# Swapping side chains in a nanobody against ribosomal protein uS15c

An arginine on a helix of the small ribosomal subunit protein uS15c meets polar, acidic and hydrophobic side chains of one designed nanobody. The structures and binding outcomes described here are all computational predictions, and none comes from an assay.

Target: MKKNSFISVISDEKKEENKGSVEFQVFCFTNKIRRLTLHLELHKKDYSSQRGLRKTLGKRQRLLAYLLKINGVRYKELISKLNIRELKTR

Starting nanobody: EVQLVESGGGLVQPGGSLRLSCTASGMINSNNSMGWYRQAPGNQRELAATILDDGFTLYADSVKGRFTISRDKNTVYLQMNSLKPEDTAVYYCHLKDFTLYGFGVKYWGQGTQVTVSS

A model of the two together, with the target as the first chain:
Amino acid sequence: MKKNSFISVISDEKKEENKGSVEFQVFCFTNKIRRLTLHLELHKKDYSSQRGLRKTLGKRQRLLAYLLKINGVRYKELISKLNIRELKTR
Amino acid sequence: EVQLVESGGGLVQPGGSLRLSCTASGMINSNNSMGWYRQAPGNQRELAATILDDGFTLYADSVKGRFTISRDKNTVYLQMNSLKPEDTAVYYCHLKDFTLYGFGVKYWGQGTQVTVSS
């Protein structure tokens, strides 16, 4: 059901605004981050992918910070669903 | 903490098959990958195969088409077919927890010996 959990989340939001949403973008970045992390275990000298991983981490961090600022409830729900560690406060 | 227990290693002839299993126990975050690394004498430990919680798989080029990784929740399996002498190594079960912005904590099993020899 884990792929179905992603599909289930998307299905619930699909009828409204799921593809442009902050939550969907964070989810996509999270999947990219996980796959790049594993890819780099096999290809440790792939510096292009290392750069891509750092950029993607930064993009996700900025979206999470934005979501936290505008809607703490949505932020908390997203972090829980994706099992992502909460952002440090400034 | 997470504990990993491997089984299924042994001695097999070239062309043979083995099936490794590993069960993770303890405080397991659902956002993880499980997989197998291997280390031959005199070499560095290298990733052989890994599988994410969502079913995404990745294989080293040296095992593609011969090894198949699968999982059932917190148990991961490695079906190793068409084994070659160069597959001889200690195989370590591995779990990577992705709770820290993609910089997950890594856990290792004790290792199980696979020997492919005539």

Numbering runs sequentially along each chain, not by an antibody scheme. That arginine is the target's Arg34, and its helix also presents Arg35, Thr37, Leu38, Glu41 and Leu42. The site extends over other helices to a loop running from Asn83 to Lys88. Each trial swaps nanobody residues in the parent sequence, meaning the best design so far.

## Leu52Ser

Does Leu52Ser weaken predicted binding? Yes, greatly. Leu52 in CDR2 rests against the target's Arg34 and Leu38, and with serine the nanobody cannot be placed reliably. A small polar side chain probably leaves this hydrophobic patch uncovered.

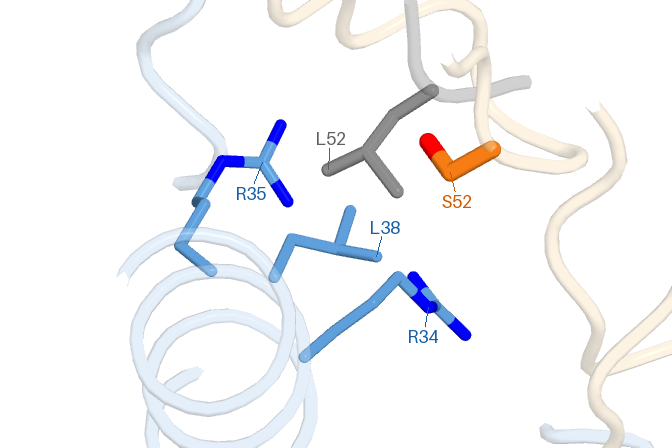
Leu52Ser beside Arg34, Arg35 and Leu38, with the old side chain gray, the new one orange and target residues blue. Throughout, dashed lines are the polar contacts of just the one model drawn; some don't hold up in repeat predictions, and the text doesn't count them.

## Gly104Ser

Does Gly104Ser do anything to predicted binding at all? Not really. Neither residue keeps a steady hold on the target from this CDR3 position, and the parent sequence stays.

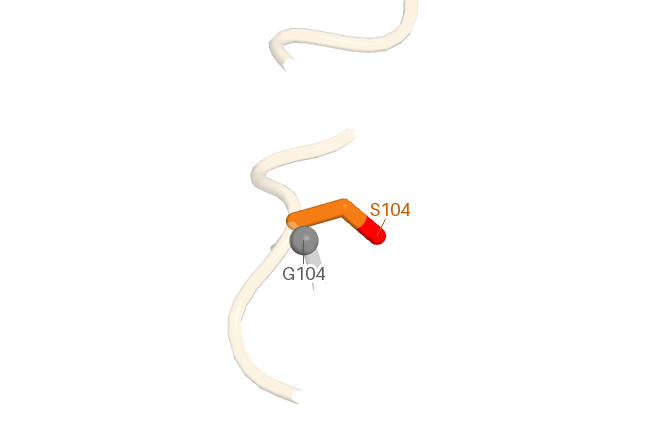
Gly104Ser, with no target residue near enough to draw.

## Tyr101Arg

Does Tyr101Arg render the nanobody less effective at binding? No, it is predicted to be about equally effective. Tyr101 in CDR3 hydrogen-bonds to the backbone of the target's Glu86, whereas arginine only grazes Lys88. That bond seems dispensable, though the swap is not adopted.

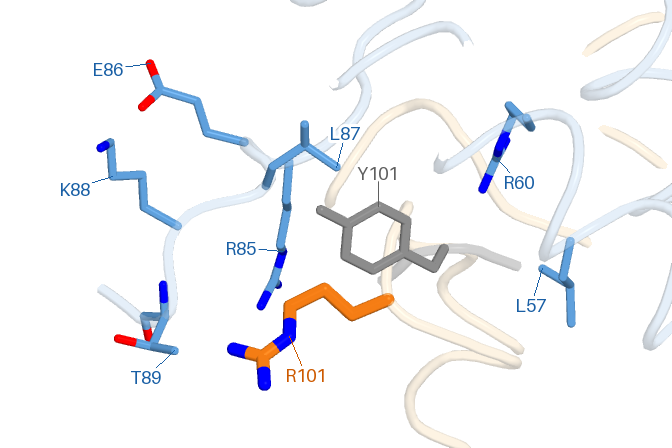
Tyr101Arg near target residues including Glu86, Leu87 and Lys88.

## Asn29Arg, Ser30Arg and Thr50Arg

Do Asn29Arg, Ser30Arg and Thr50Arg weaken modelled binding? Yes, severely. In the parent's CDR1, Asn29 hydrogen-bonds to the target's Asn83 and Ser30 brushes it, while Thr50 in CDR2 lies on Leu38. The variant has no dependable placement. Added positive charge may suit this arginine-rich site poorly, but no single swap can be blamed.

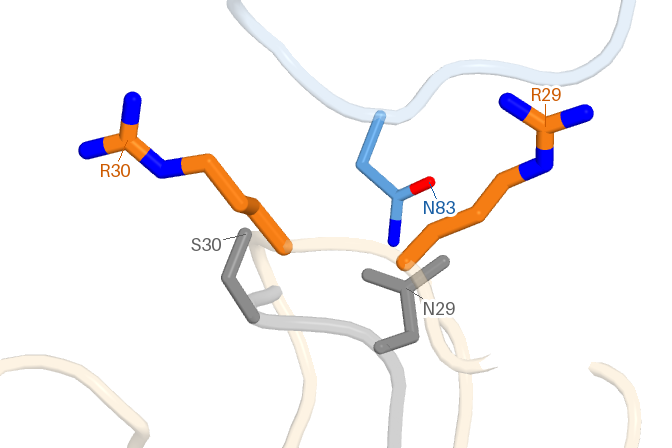
Ser30Arg and Asn29Arg beside the target's Asn83.

## Thr50Met, Leu58Phe and Leu100Gln

Do Thr50Met, Leu58Phe and Leu100Gln have any effect on predicted binding? Yes, they weaken it sharply. Thr50 and Leu58 in CDR2 share the target's Leu38, Leu58 also reaches Leu42, and Leu100 in CDR3 leans on Arg85. How the variant sits is uncertain. Crowding around Leu38 is plausible, as is the loss of hydrophobic contact at position 100.

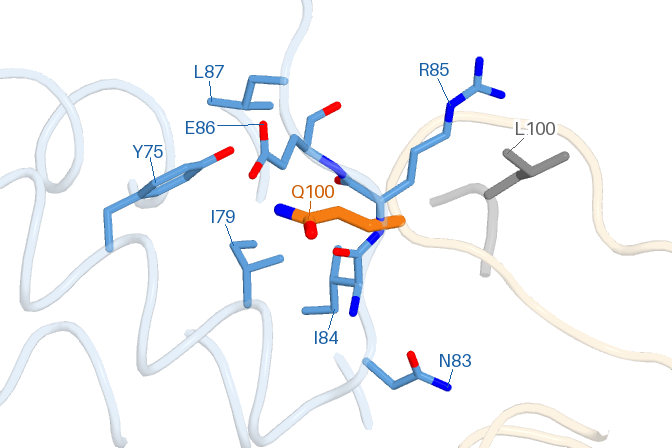
Leu100Gln, with the variant laid onto the earlier design's pose, near target residues including Ile84, Arg85 and Leu87.

## Asp54Gln and Phe103Ser

Do Asp54Gln and Phe103Ser make the nanobody a less effective binder? Yes, far less effective in the prediction. Asp54 in CDR2 forms salt bridges with the target's Arg34 and Arg35, and Phe103 in CDR3 touches Leu57. The swaps remove a charge and an aromatic ring, and either loss could explain why no reliable complex emerges.

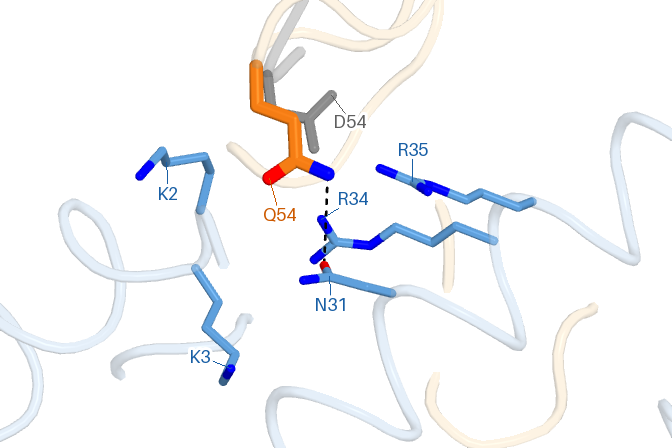
Asp54Gln near target residues including Arg34 and Arg35.

## Asn29Lys, Thr50Phe and Leu52Gln

Do Asn29Lys, Thr50Phe and Leu52Gln weaken computed binding? Yes, by a wide margin. They replace the nanobody's hydrogen-bond partner for the target's Asn83 and side chains covering Leu38 and Arg34, leaving its placement unresolved. A polar residue at position 52 might be enough, as serine suggests, but the other swaps may contribute.

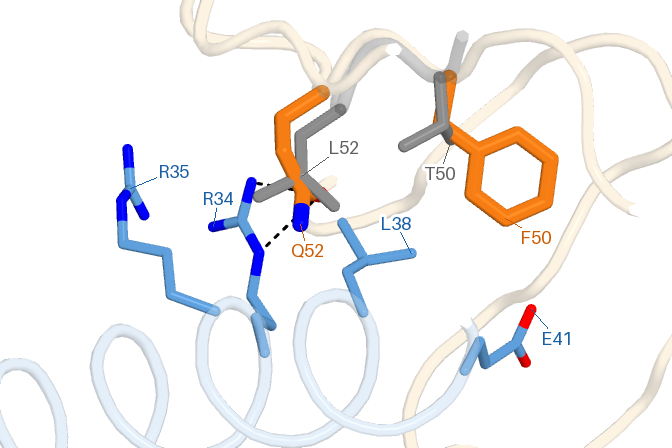
Leu52Gln and Thr50Phe beside the target's Arg34, Arg35, Leu38 and Glu41.

## Asp54His and Thr99Ser

Do Asp54His and Thr99Ser change predicted binding at all? Yes, they weaken it, and the bound arrangement becomes uncertain. Histidine cannot supply the negative charge that Asp54 offers the target's Arg34 and Arg35. Thr99 in CDR3 only skims Asn83 and Arg85, so the lost acid is the likelier cause, though it is not tested alone.

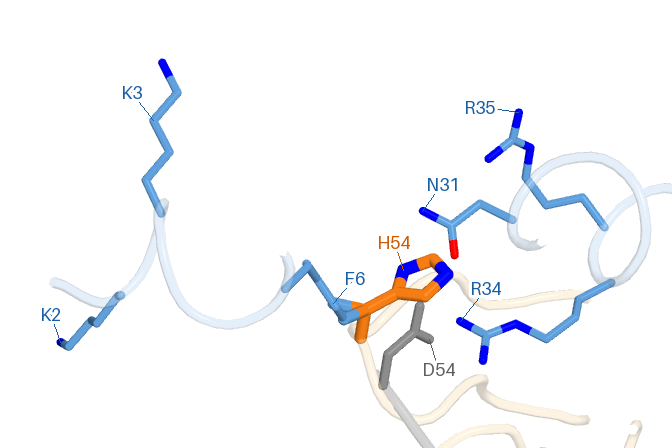
Asp54His near target residues including Phe6, Arg34 and Arg35.

## Leu58Tyr

Does Leu58Tyr leave the nanobody less able to bind? Yes, much less able, according to the prediction. Leu58 nestles against the target's Leu38 and Leu42, while the tyrosine variant finds no trustworthy fit. A large, rigid ring probably suits this spot badly, which also agrees with the trial containing Leu58Phe.

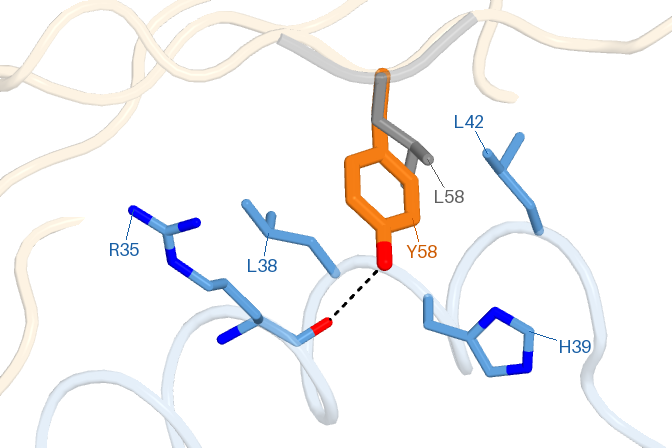
Leu58Tyr beside the target's Arg35, Leu38, His39 and Leu42.

## Thr99Leu

Does Thr99Leu weaken predicted binding? No, it strengthens it, and this variant becomes the parent sequence. Leucine, like threonine, only skims the target's Asn83 and Arg85, so its own contacts do not explain the gain. The nanobody shifts, however, and its Leu100 now lies among the target's Arg60, Leu64, Ile79 and Leu82, which may help.

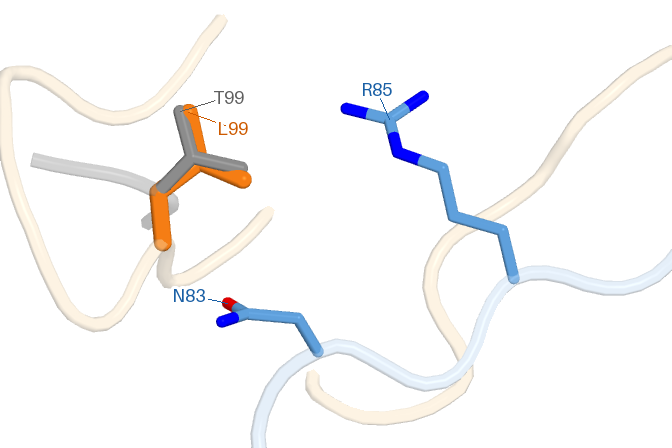
Thr99Leu beside the target's Asn83 and Arg85.

## Asn29Glu, Leu58Glu and Leu100Ile

Do Asn29Glu, Leu58Glu and Leu100Ile do anything to modelled binding? Yes, they weaken it greatly, leaving no dependable placement. In the new parent, Asn29 leans on the target's Arg85, Leu58 still covers Leu38 and Leu42, and Leu100 occupies its largely hydrophobic niche. A charge against leucines is the obvious suspect, although isoleucine's different branching could also matter.

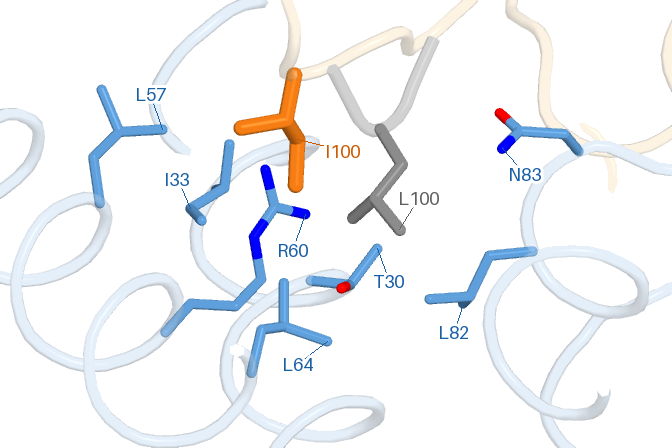
Leu100Ile, with the variant laid onto the earlier design's pose, near target residues including Arg60, Leu64 and Leu82.

## Gly26Leu and Phe98Leu

Do Gly26Leu and Phe98Leu render the nanobody less effective? Yes, predicted binding falls steeply. Gly26 in CDR1 makes a backbone hydrogen bond with the target's Lys88, and Phe98 in CDR3 spreads across Arg34, Thr37 and Leu38. The variant's position is unclear. Leucine may restrict the backbone at 26, cover too little helix at 98, or both.

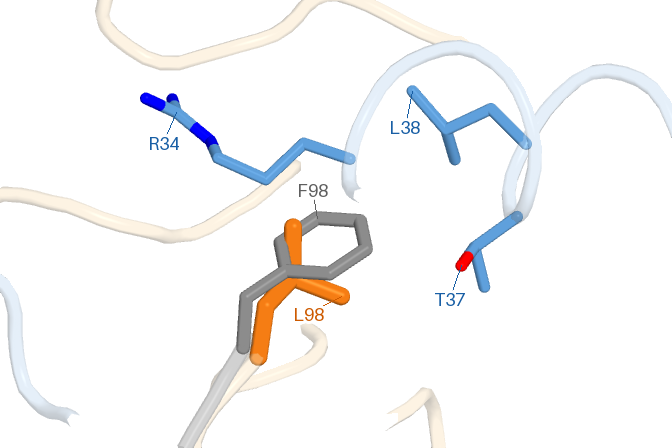
Phe98Leu beside the target's Arg34, Thr37 and Leu38.

## Lys96Arg, Asp97Glu and Leu99Trp

Do Lys96Arg, Asp97Glu and Leu99Trp weaken computed binding? No, they strengthen it, and all three enter the parent sequence. Where Lys96 in CDR3 only grazes the target's Thr37, arginine lies against it and forms a salt bridge with Glu41. Glu97 preserves Asp97's salt bridge to Arg85, and Trp99 merely brushes Arg60, Asn83 and Arg85. The new charge pair is a plausible reason, but no trial isolates it.

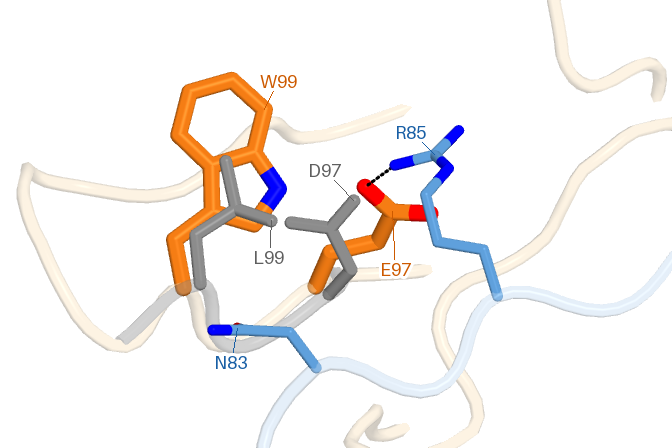
Leu99Trp and Asp97Glu beside the target's Asn83 and Arg85.

## Asn29Ser, Asp53Gln and Asp54Ser

Do Asn29Ser, Asp53Gln and Asp54Ser affect predicted binding at all? Yes, they weaken it drastically. In CDR2, Asp53 pairs with the target's Arg34 and hydrogen-bonds to the Phe6 backbone, while Asp54 pairs with Arg34 and Arg35. Their neutral replacements make no lasting contact. Ser29 trades contact with Arg85 for a hydrogen bond to the Asn83 backbone, and the nanobody's Phe103 gains the target's Leu53 and Leu57, but these apparently cannot replace the salt bridges.

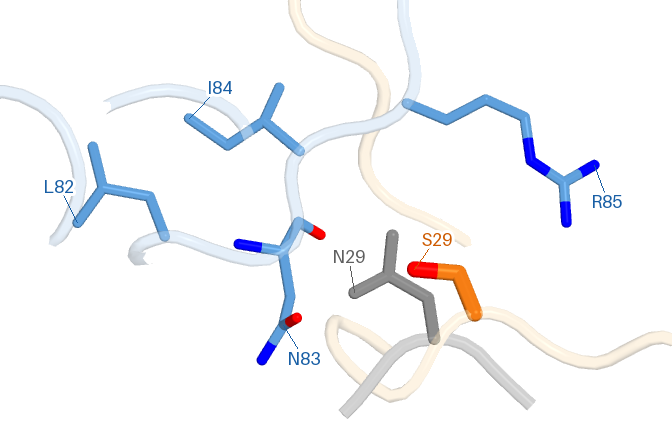
Asn29Ser beside the target's Leu82, Asn83, Ile84 and Arg85.

## Gly55Tyr, Glu97Tyr and Leu100Tyr

Do Gly55Tyr, Glu97Tyr and Leu100Tyr make the nanobody less effective? No, predicted binding is about equal, and the parent sequence stays. Position 55 in CDR2 has no stable contact either way. Tyr97 gives up the salt bridge to the target's Arg85 and just brushes Asn83. As the nanobody shifts, Tyr100 rests on Arg85 and Leu87 instead of in leucine's niche. New hydrogen bonds from CDR1 to the target's Leu82 and Asn83, and contact between Tyr101 and its Leu57, may compensate.

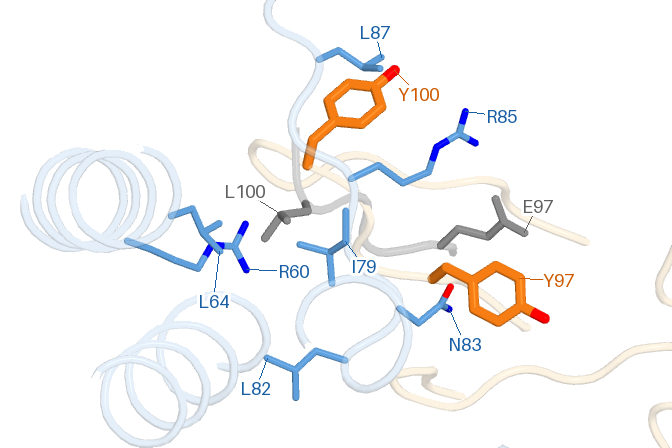
Leu100Tyr and Glu97Tyr near target residues including Arg60, Asn83, Arg85 and Leu87.

## Trp99Thr and Gly104Ser

Do Trp99Thr and Gly104Ser weaken predicted binding? No, they strengthen it, and both are kept. Thr99 replaces tryptophan's glancing contacts with a backbone hydrogen bond to the target's Arg60, and Ser104 just reaches Thr37. The nanobody's Asn31 gains hydrogen bonds to the Leu82 and Asn83 backbones, while its Lys106 loses a salt bridge to Glu41. Gly104Ser is neutral in the starting design and Thr99 is the original residue, so the benefit probably depends on the surrounding sequence.

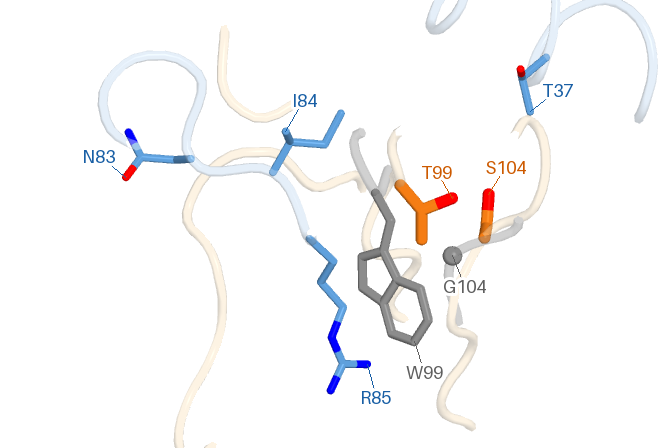
Trp99Thr and Gly104Ser near the target's Thr37, Asn83, Ile84 and Arg85.

## What the target wants from a binder

The best design carries Lys96Arg, Asp97Glu and Gly104Ser. Its interface is modelled confidently, and it is predicted to bind far better than the start.

Final nanobody: EVQLVESGGGLVQPGGSLRLSCTASGMINSNNSMGWYRQAPGNQRELAATILDDGFTLYADSVKGRFTISRDKNTVYLQMNSLKPEDTAVYYCHLREFTLYGFSVKYWGQGTQVTVSS

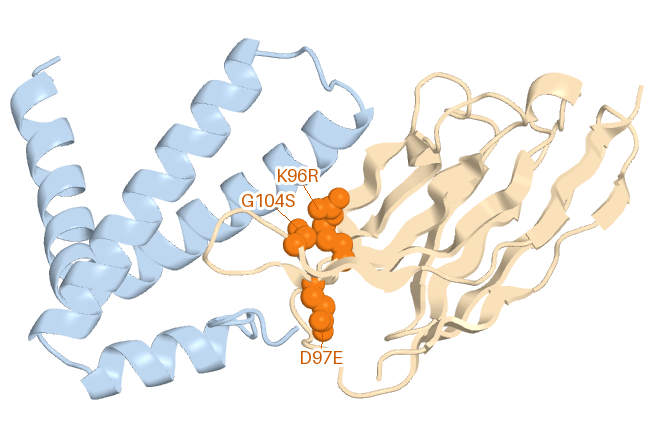
The final complex, with the target pale blue, the nanobody pale orange and side chains that differ from the start as orange spheres.

The predictions favor a snug hydrophobic cover over the target's Leu38 and Leu42. The nanobody's Leu52 and Leu58 have the clearest support, since single swaps at either are very costly. Thr50 and Phe98 complete the patch, though they are only changed in combinations.

Around it, the predictions favor complementary charges: the nanobody's Asp53 and Asp54 by the target's Arg34, and Arg96 by Glu41. Glu97 pairs with the target's Arg85, but that bridge can be lost without net cost when other contacts change. The target's loop accepts backbone hydrogen bonds from the nanobody's Asn31, Phe98 and Leu100, while positions 55 and 101 appear tolerant.

The predictions argue against polar residues at nanobody position 52 and aromatic or charged ones at 58. With less certainty, they also disfavor bulk at 50 and removing the acids that face the target's arginines.